A lone histidine lay among the polar and aliphatic side chains of a mostly helical site on the target, a LysR family transcriptional regulator from Bacillales. The binder was a nanobody, numbered sequentially along its chain. All structures and binding effects here, however plausible, were predicted rather than measured.

Target: MEYRDWQILHMLYQEQNITKTAQALYISQPALTKRLRQIEKEFDVQIVQRGPRGVQFTPEGEYLARCADEMLLRLRKIKEHVANMKETVTGTLRLGVSNYFARCQLPRLLKLFHRSILVWS

Starting nanobody: QVQLVESGGGLVQAGGSLRLSCAVSGRTDSIRAMGWFRQAPGKEREFVAGIFLALGTTYVADSAKGRFTISRDNAKNSVYLQMDSLKPEDTALYYCAALDYLISRKDFKPSEMDYWGQGTQVTVSS

A model of the two together, with the target as the first chain:
């Protein structure tokens, strides 16, 4: 998972439309689809499927999109905190953004997907 | 446990400007989006403008495009609606509302907003 992948999940869930998502992120539709497939491969799940309006999220896809919202919002707050440190002489910031995400969010996500795969197979 | 407080409403001449403010407090960590709605007497509450907080993506209703701008304050968990070139038909009670990502997918619709403020009156005289 890369930062761009969280943006893709967030924007696709918000727009419910691949063409609009690609436009909003300034990438081609084939590039968006390729990244989406790579995310599905990483978690061994289907994130979206074909629906009446073109895109429909699976339950696993909805969970990943909510995780994307949480991760992006947390990163924004960290950037704001660091920016505010310029106005005041404060101590060293020691938050590891990737470590926090890996400890709190990704292990729960991976465990959930493992259970789903085991039930399926 | 989430509270939204609007301010900045009032009386203004047509062609004038107002800036509405919405302060959010309480358990705000899961707020994914904030928006402004309005309700004129005898009409249904309608979407005006919204912002998704993760990426700062904004949406503005067609009736307000080019005149209204939604923005956020990074330091205060506050959202602003800058209203320019005001018209008498903009007269309404303006509500701040919020979406929570801990709930199923929701969008900027009156029936789907998770939290509401009390509203602030905007009156535009001709």
């Amino acid at each position: 998972m890369e930062y761009r992948d969280w943006q893709i999940l967030h924007m696709l869930y918000q727009e419910q439309n691949i063409t609009k998502t690609a436009q909003a992120l300034y990438i081609s539709q084939p590039a968006l689809t390729k990244r989406l497939r790579q995310i599905e491969k990483e978690f061994d799940v289907q994130i979206v499927q074909r629906g009446p309006r073109g895109v429909q999220f699976t339950p696993e896809g909805e969970y990943l999109a909510r995780c994307a919202d949480e991760m992006l919002l947390r990163l924004r707050k960290i950037k704001e905190h660091v920016a505010n440190m310029k106005e005041t002489v404060t101590g060293t910031l020691r938050l590891g953004v990737s470590n926090y995400f890996a400890r709190c969010q990704l292990p729960r996500l991976l465990k959930l997907f493992h259970r789903s795969i085991l039930v399926w197979s | 446990q989430v509270q939204l407080v609007e301010s900045g409403g009032g009386l203004v001449q047509a062609g004038g400007s107002l800036r509405l403010s919405c302060a959010v407090s309480g358990r705000t960590d899961s707020i994914r989006a904030m928006g402004w709605f309005r309700q004129a007497p005898g009409k249904e509450r309608e979407f005006v403008a919204g912002i998704f907080l993760a990426l700062g993506t904004t949406y503005v209703a067609d009736s307000a495009k080019g005149r209204f701008t939604i923005s956020r304050d990074n330091a205060k968990n506050s959202v602003y609606l800058q209203m320019d070139s005001l018209k008498p038909e903009d007269t309404a009670l303006y509500y701040c509302a919020a979406l929570d990502y801990l709930i199923s997918r929701k969008d900027f619709k009156p029936s789907e907003m998770d939290y509401w403020g009390q509203g602030t009156q905007v009156t535009v005289s001709s």

Initially, the binder's CDR2 lay against target His10, Gln14 and Leu72, its CDR1 reached target Asp69, and its CDR3 met target Tyr13 and Leu73. Each trial made substitutions in the reference, the best design up to that point.

## Trial 1: R105Y

The predicted effect of R105Y on target engagement was a large reduction relative to the reference. In CDR3, Arg105 had hydrogen-bonded to the backbone of target Tyr13 and Gln14 and rested against Tyr13 and Gln16. Tyrosine gave no reliable pose, perhaps because a rigid ring could not reproduce arginine's flexible reach and hydrogen bonding.

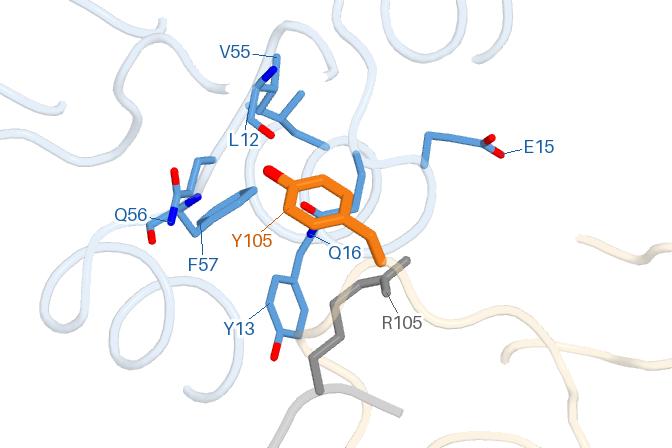
R105Y overlaid on the reference pose near target Tyr13, Glu15 and Gln16, with the old side chain gray, the new one orange and target residues blue. These views use one predicted model apiece and draw its polar contacts as dashes; the text goes by what most predictions agree on, which may be fewer bonds.

## Trial 2: I31L/R32S/L53F

With I31L/R32S/L53F, the binder's predicted affinity fell. Ile31 had only grazed target Leu73, but Arg32 had formed a salt bridge with target Asp69, and Leu53 a backbone hydrogen bond to target Arg76. The variant could not be placed confidently, and no single substitution could be blamed.

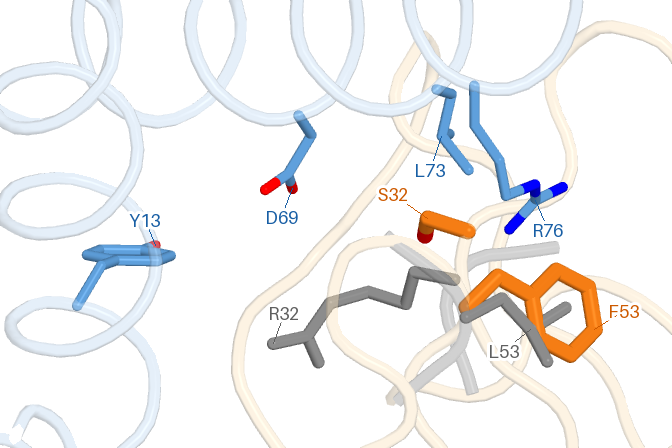
L53F and R32S with target Asp69, Leu73 and Arg76.

## Trial 3: L55S

One would expect the L55S variant to bind far more weakly than the reference. The CDR2 leucine had nestled against target Gln7, His10 and Leu72. Small, polar serine probably left that surface unfilled, and no dependable pose emerged.

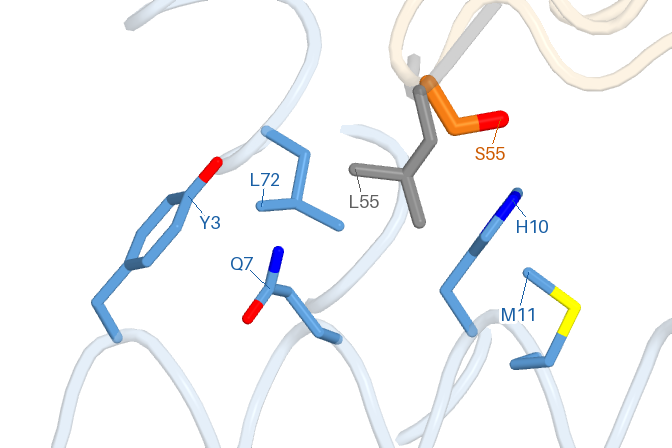
L55S overlaid on the reference pose near target Gln7, His10 and Leu72.

## Trial 4: R105L

R105L likely made the nanobody a looser binder. Leucine's side chain could not donate hydrogen bonds to the backbone of target Tyr13 and Gln14, and the pose was uncertain. As with tyrosine, hydrophobic bulk seemed a poor substitute for arginine.

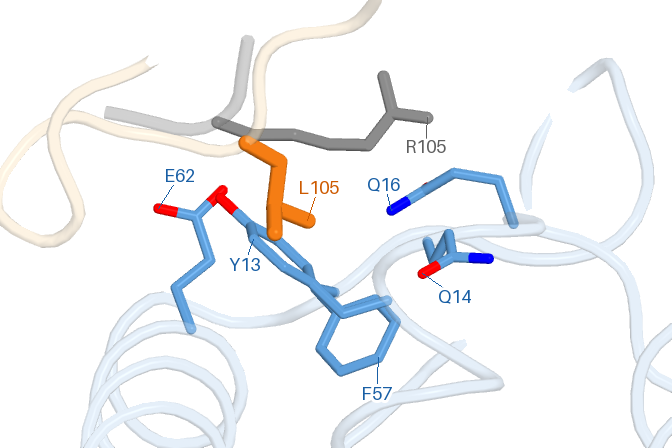
R105L overlaid on the reference pose near target Tyr13, Gln14 and Gln16.

## Trial 5: I31F

For I31F, modelled target engagement improved, and the variant became the reference. Like isoleucine, the CDR1 phenylalanine only brushed target Leu73, but the pose shifted. Binder Thr57 and the backbone of Arg105 gained hydrogen bonds to target Gln14. Arg105 lost its backbone bond to target Tyr13, and binder Tyr101 left target Glu70 and Leu73. The benefit therefore appeared indirect.

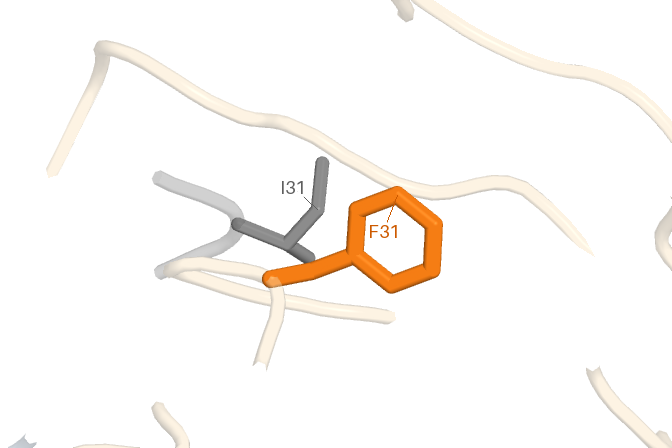
I31F, with no target residue close enough to be drawn.

## Trial 6: F52Y/S104P/K106R

F52Y/S104P/K106R lowered the computed affinity. Phe52 had leaned on target Gln14, Ser104 had skimmed target Tyr13, Gln14 and Gln16, and Lys106 had made no lasting contact. Without a reliable pose, the contacts did not explain the decline.

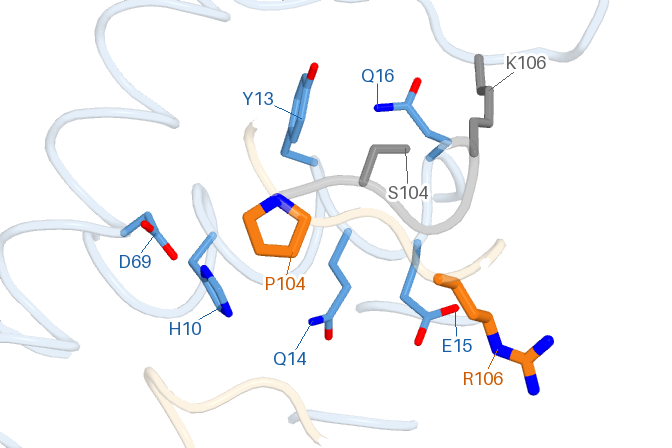
S104P and K106R with target Tyr13, Gln14 and Gln16.

## Trial 7: S30G/R32L/L55I

The S30G/R32L/L55I variant was expected to bind much more weakly. Ser30 had been marginal to the interface, but replacing Arg32 removed the charge that paired with target Asp69 and Glu70. Isoleucine's earlier branching may also have fitted poorly where Leu55 met target His10 and Leu72. The pose was too uncertain to distinguish these explanations.

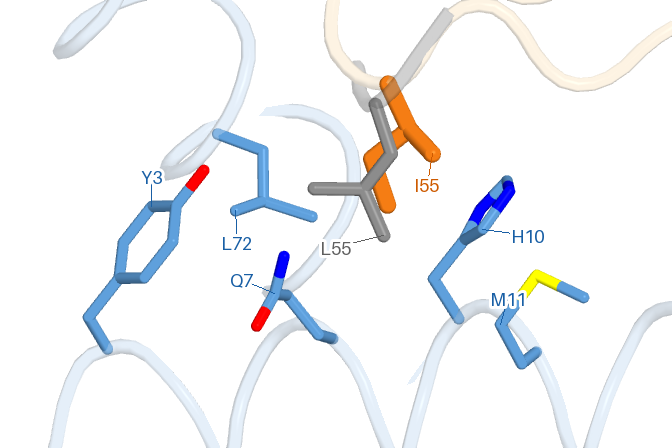
L55I with target Gln7, His10 and Leu72.

## Trial 8: F31W/L55V/R105Y

F31W/L55V/R105Y was predicted to give a far looser binder, with no settled pose. It enlarged peripheral Phe31, shortened the side chain facing target Leu72, and removed the charge with which Arg105 now paired with target Glu15. The latter substitutions echoed earlier losses, though none was isolated here.

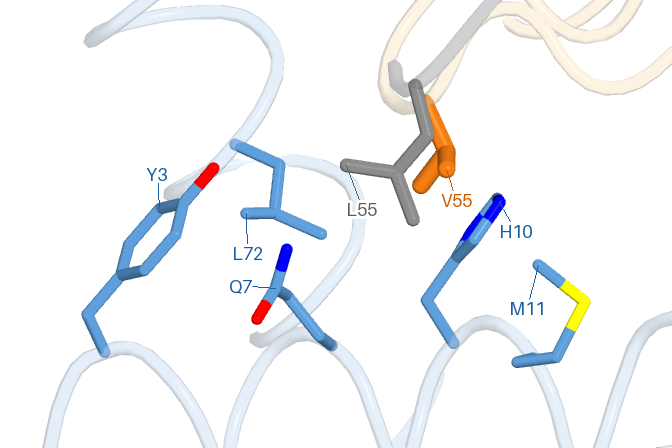
L55V overlaid on the reference pose near target Gln7, His10 and Leu72.

## Trial 9: F52Y/Y101R/S104P

Under F52Y/Y101R/S104P, predicted engagement improved greatly, and all three were carried forward. Tyr52 covered target His10 as well as Gln14. Pro104 sat against target Tyr13 and Gln16, which serine had only skimmed, and may have stiffened CDR3. Binder Arg105 stopped packing against target Gln14.

Neither residue at position 101 held a steady contact. Yet trial 6 had differed only in carrying K106R instead of Y101R, so the outcome also depended on positions without stable target contacts.

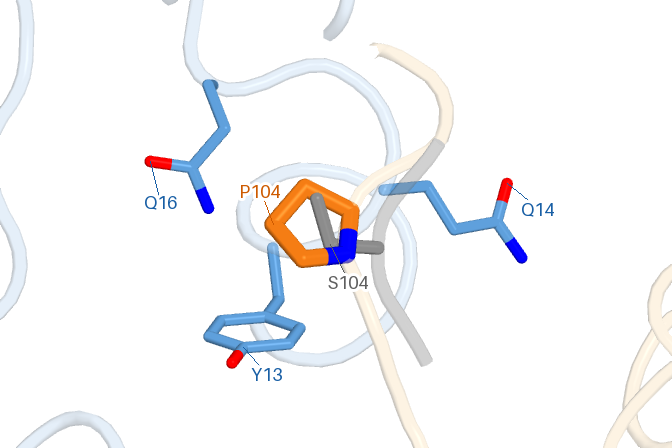
S104P with target Tyr13, Gln14 and Gln16.

## Trial 10: Y59M/L102P/R105Y

Through Y59M/L102P/R105Y, modelled affinity fell sharply. Met59 lacked the hydrogen bonds that tyrosine had made to target Gln14 and Glu15. Pro102 kept contact with target Asp69 but traded Tyr13 for Arg66. Tyr105 retained the backbone bond to target Gln14 but lost the salt bridge to Glu15. Together, these polar losses plausibly contributed.

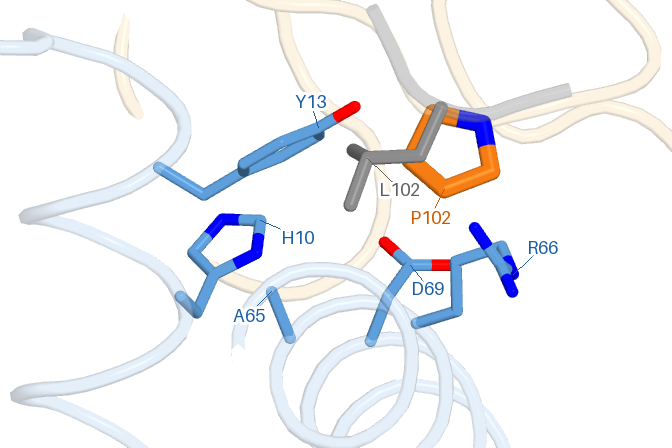
L102P with target Tyr13, Arg66 and Asp69.

## Trial 11: R32S/L53F/P110G

One would expect R32S/L53F/P110G to bind more tightly, and it became the reference. Ser32 replaced the salt bridge to target Asp69 with a hydrogen bond. Phe53 lost the backbone bond to target Arg76, and position 110 still had no steady contact. Elsewhere, binder Leu55 gained packing against target Met11, and binder Leu102 against target His10 and Ala65, which may have outweighed the losses.

R32S/L53F had fared worse in trial 2, alongside I31L in an earlier reference, so its value seemed to depend on context.

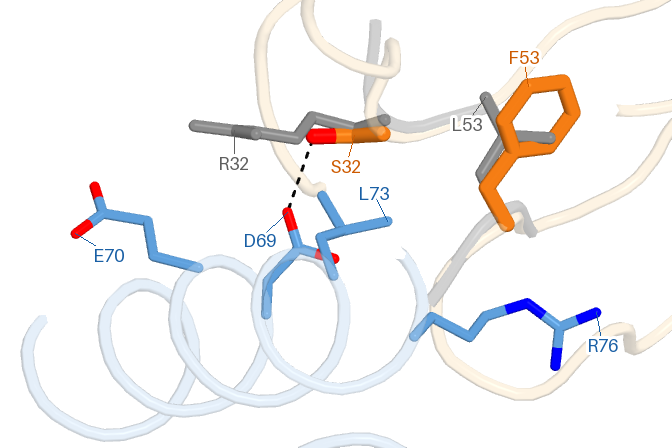
R32S and L53F with target Asp69, Leu73 and Arg76.

## Trial 12: D29P/F31I/R105K

D29P/F31I/R105K likely loosened binding. Positions 29 and 31 remained at the fringe, near target Lys77 and Leu73. Lys105 kept the backbone bond to target Gln14 and gained a salt bridge to Glu15, while binder Tyr59 stopped packing against that glutamate. The contacts explained little, although F31I reversed an earlier gain.

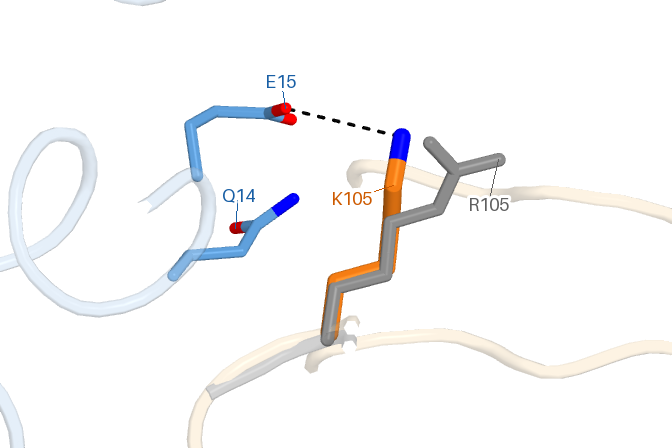
R105K with target Gln14 and Glu15.

## Trial 13: D29E/S32N/L55K

The computed effect of D29E/S32N/L55K was greatly reduced engagement, with no trustworthy pose. It lengthened peripheral Asp29 and replaced the serine bonded to target Asp69. It also put a charge where Leu55 had packed among target Gln7, His10, Met11 and Leu72, a plausible but unisolated cost.

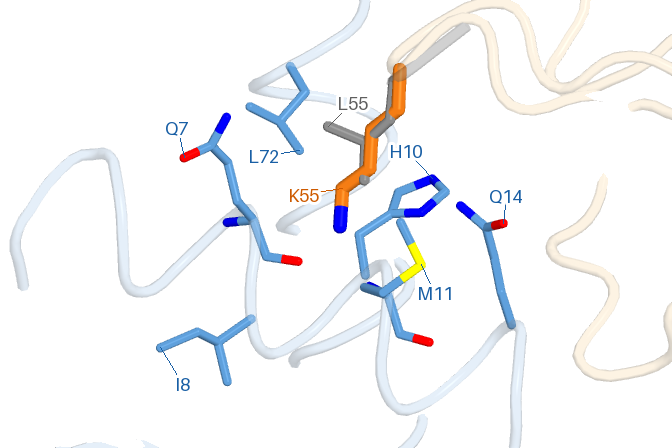
L55K overlaid on the reference pose near target His10, Met11 and Leu72.

## Trial 14: Y52F/F53L/T57L

With Y52F/F53L/T57L, predicted affinity dropped steeply. Phe52 still covered target His10 and Gln14, Leu53 regained its backbone bond to target Arg76, and Leu57 packed against target Met11 and Gln14. However, binder Leu55 lost target Met11, and binder Tyr59 lost its hydrogen bond to target Gln14 and its packing on Glu15. The bulkier residue at 57 may have crowded its neighbours.

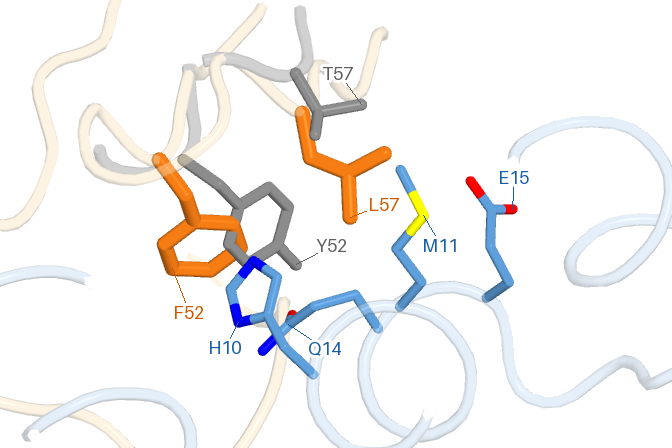
Y52F and T57L with target His10, Met11 and Gln14.

## Trial 15: F31I/Y52M/R105W

The F31I/Y52M/R105W variant was expected to bind far more weakly. Ile31 stayed peripheral, while Met52 kept target Gln14 but lost His10. Trp105 preserved the backbone bond to target Gln14 and lay against Glu15. Binder Leu55 again lost target Met11, and Tyr59 its bond to target Gln14, apparently outweighing new contacts from binder Thr57 and Ile103.

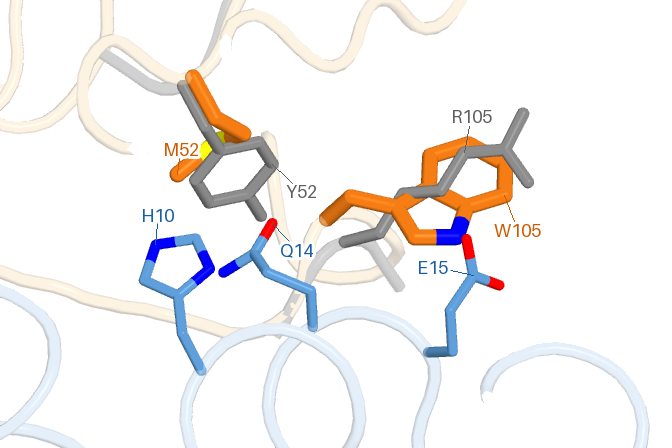
R105W and Y52M with target His10, Gln14 and Glu15.

## What the predictions favored

The best design came from trial 11 and carried I31F/R32S/F52Y/L53F/Y101R/S104P/P110G. It was predicted to bind far better than the starting nanobody, with a confidently modelled interface.

Final nanobody: QVQLVESGGGLVQAGGSLRLSCAVSGRTDSFSAMGWFRQAPGKEREFVAGIYFALGTTYVADSAKGRFTISRDNAKNSVYLQMDSLKPEDTALYYCAALDRLIPRKDFKGSEMDYWGQGTQVTVSS

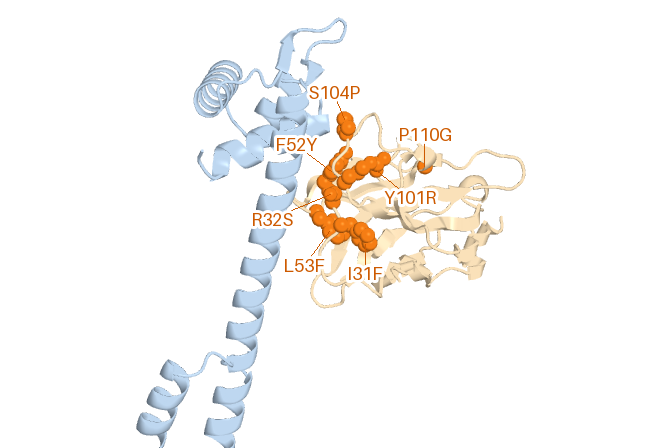
The final complex, with the target pale blue, the binder pale orange and side chains that differ from the start shown as orange spheres.

The predictions favored close packing around target His10, supplied by binder Ala54, Leu55, Leu102 and an aromatic ring at 52, tyrosine in the best design. Along the target's polar stretch from Tyr13 to Gln16, they favored hydrogen bonding from binder Tyr59, compact packing from Pro104, and arginine at 105. A serine hydrogen bond from position 32 sufficed at target Asp69, and phenylalanine at 31 helped despite little direct contact.

The clearest changes to avoid were serine at 55 and tyrosine or leucine at 105, each unfavorable alone. Every other replacement at those positions also lost, as did variants that removed Tyr59's hydrogen bond to target Gln14, though always alongside other substitutions.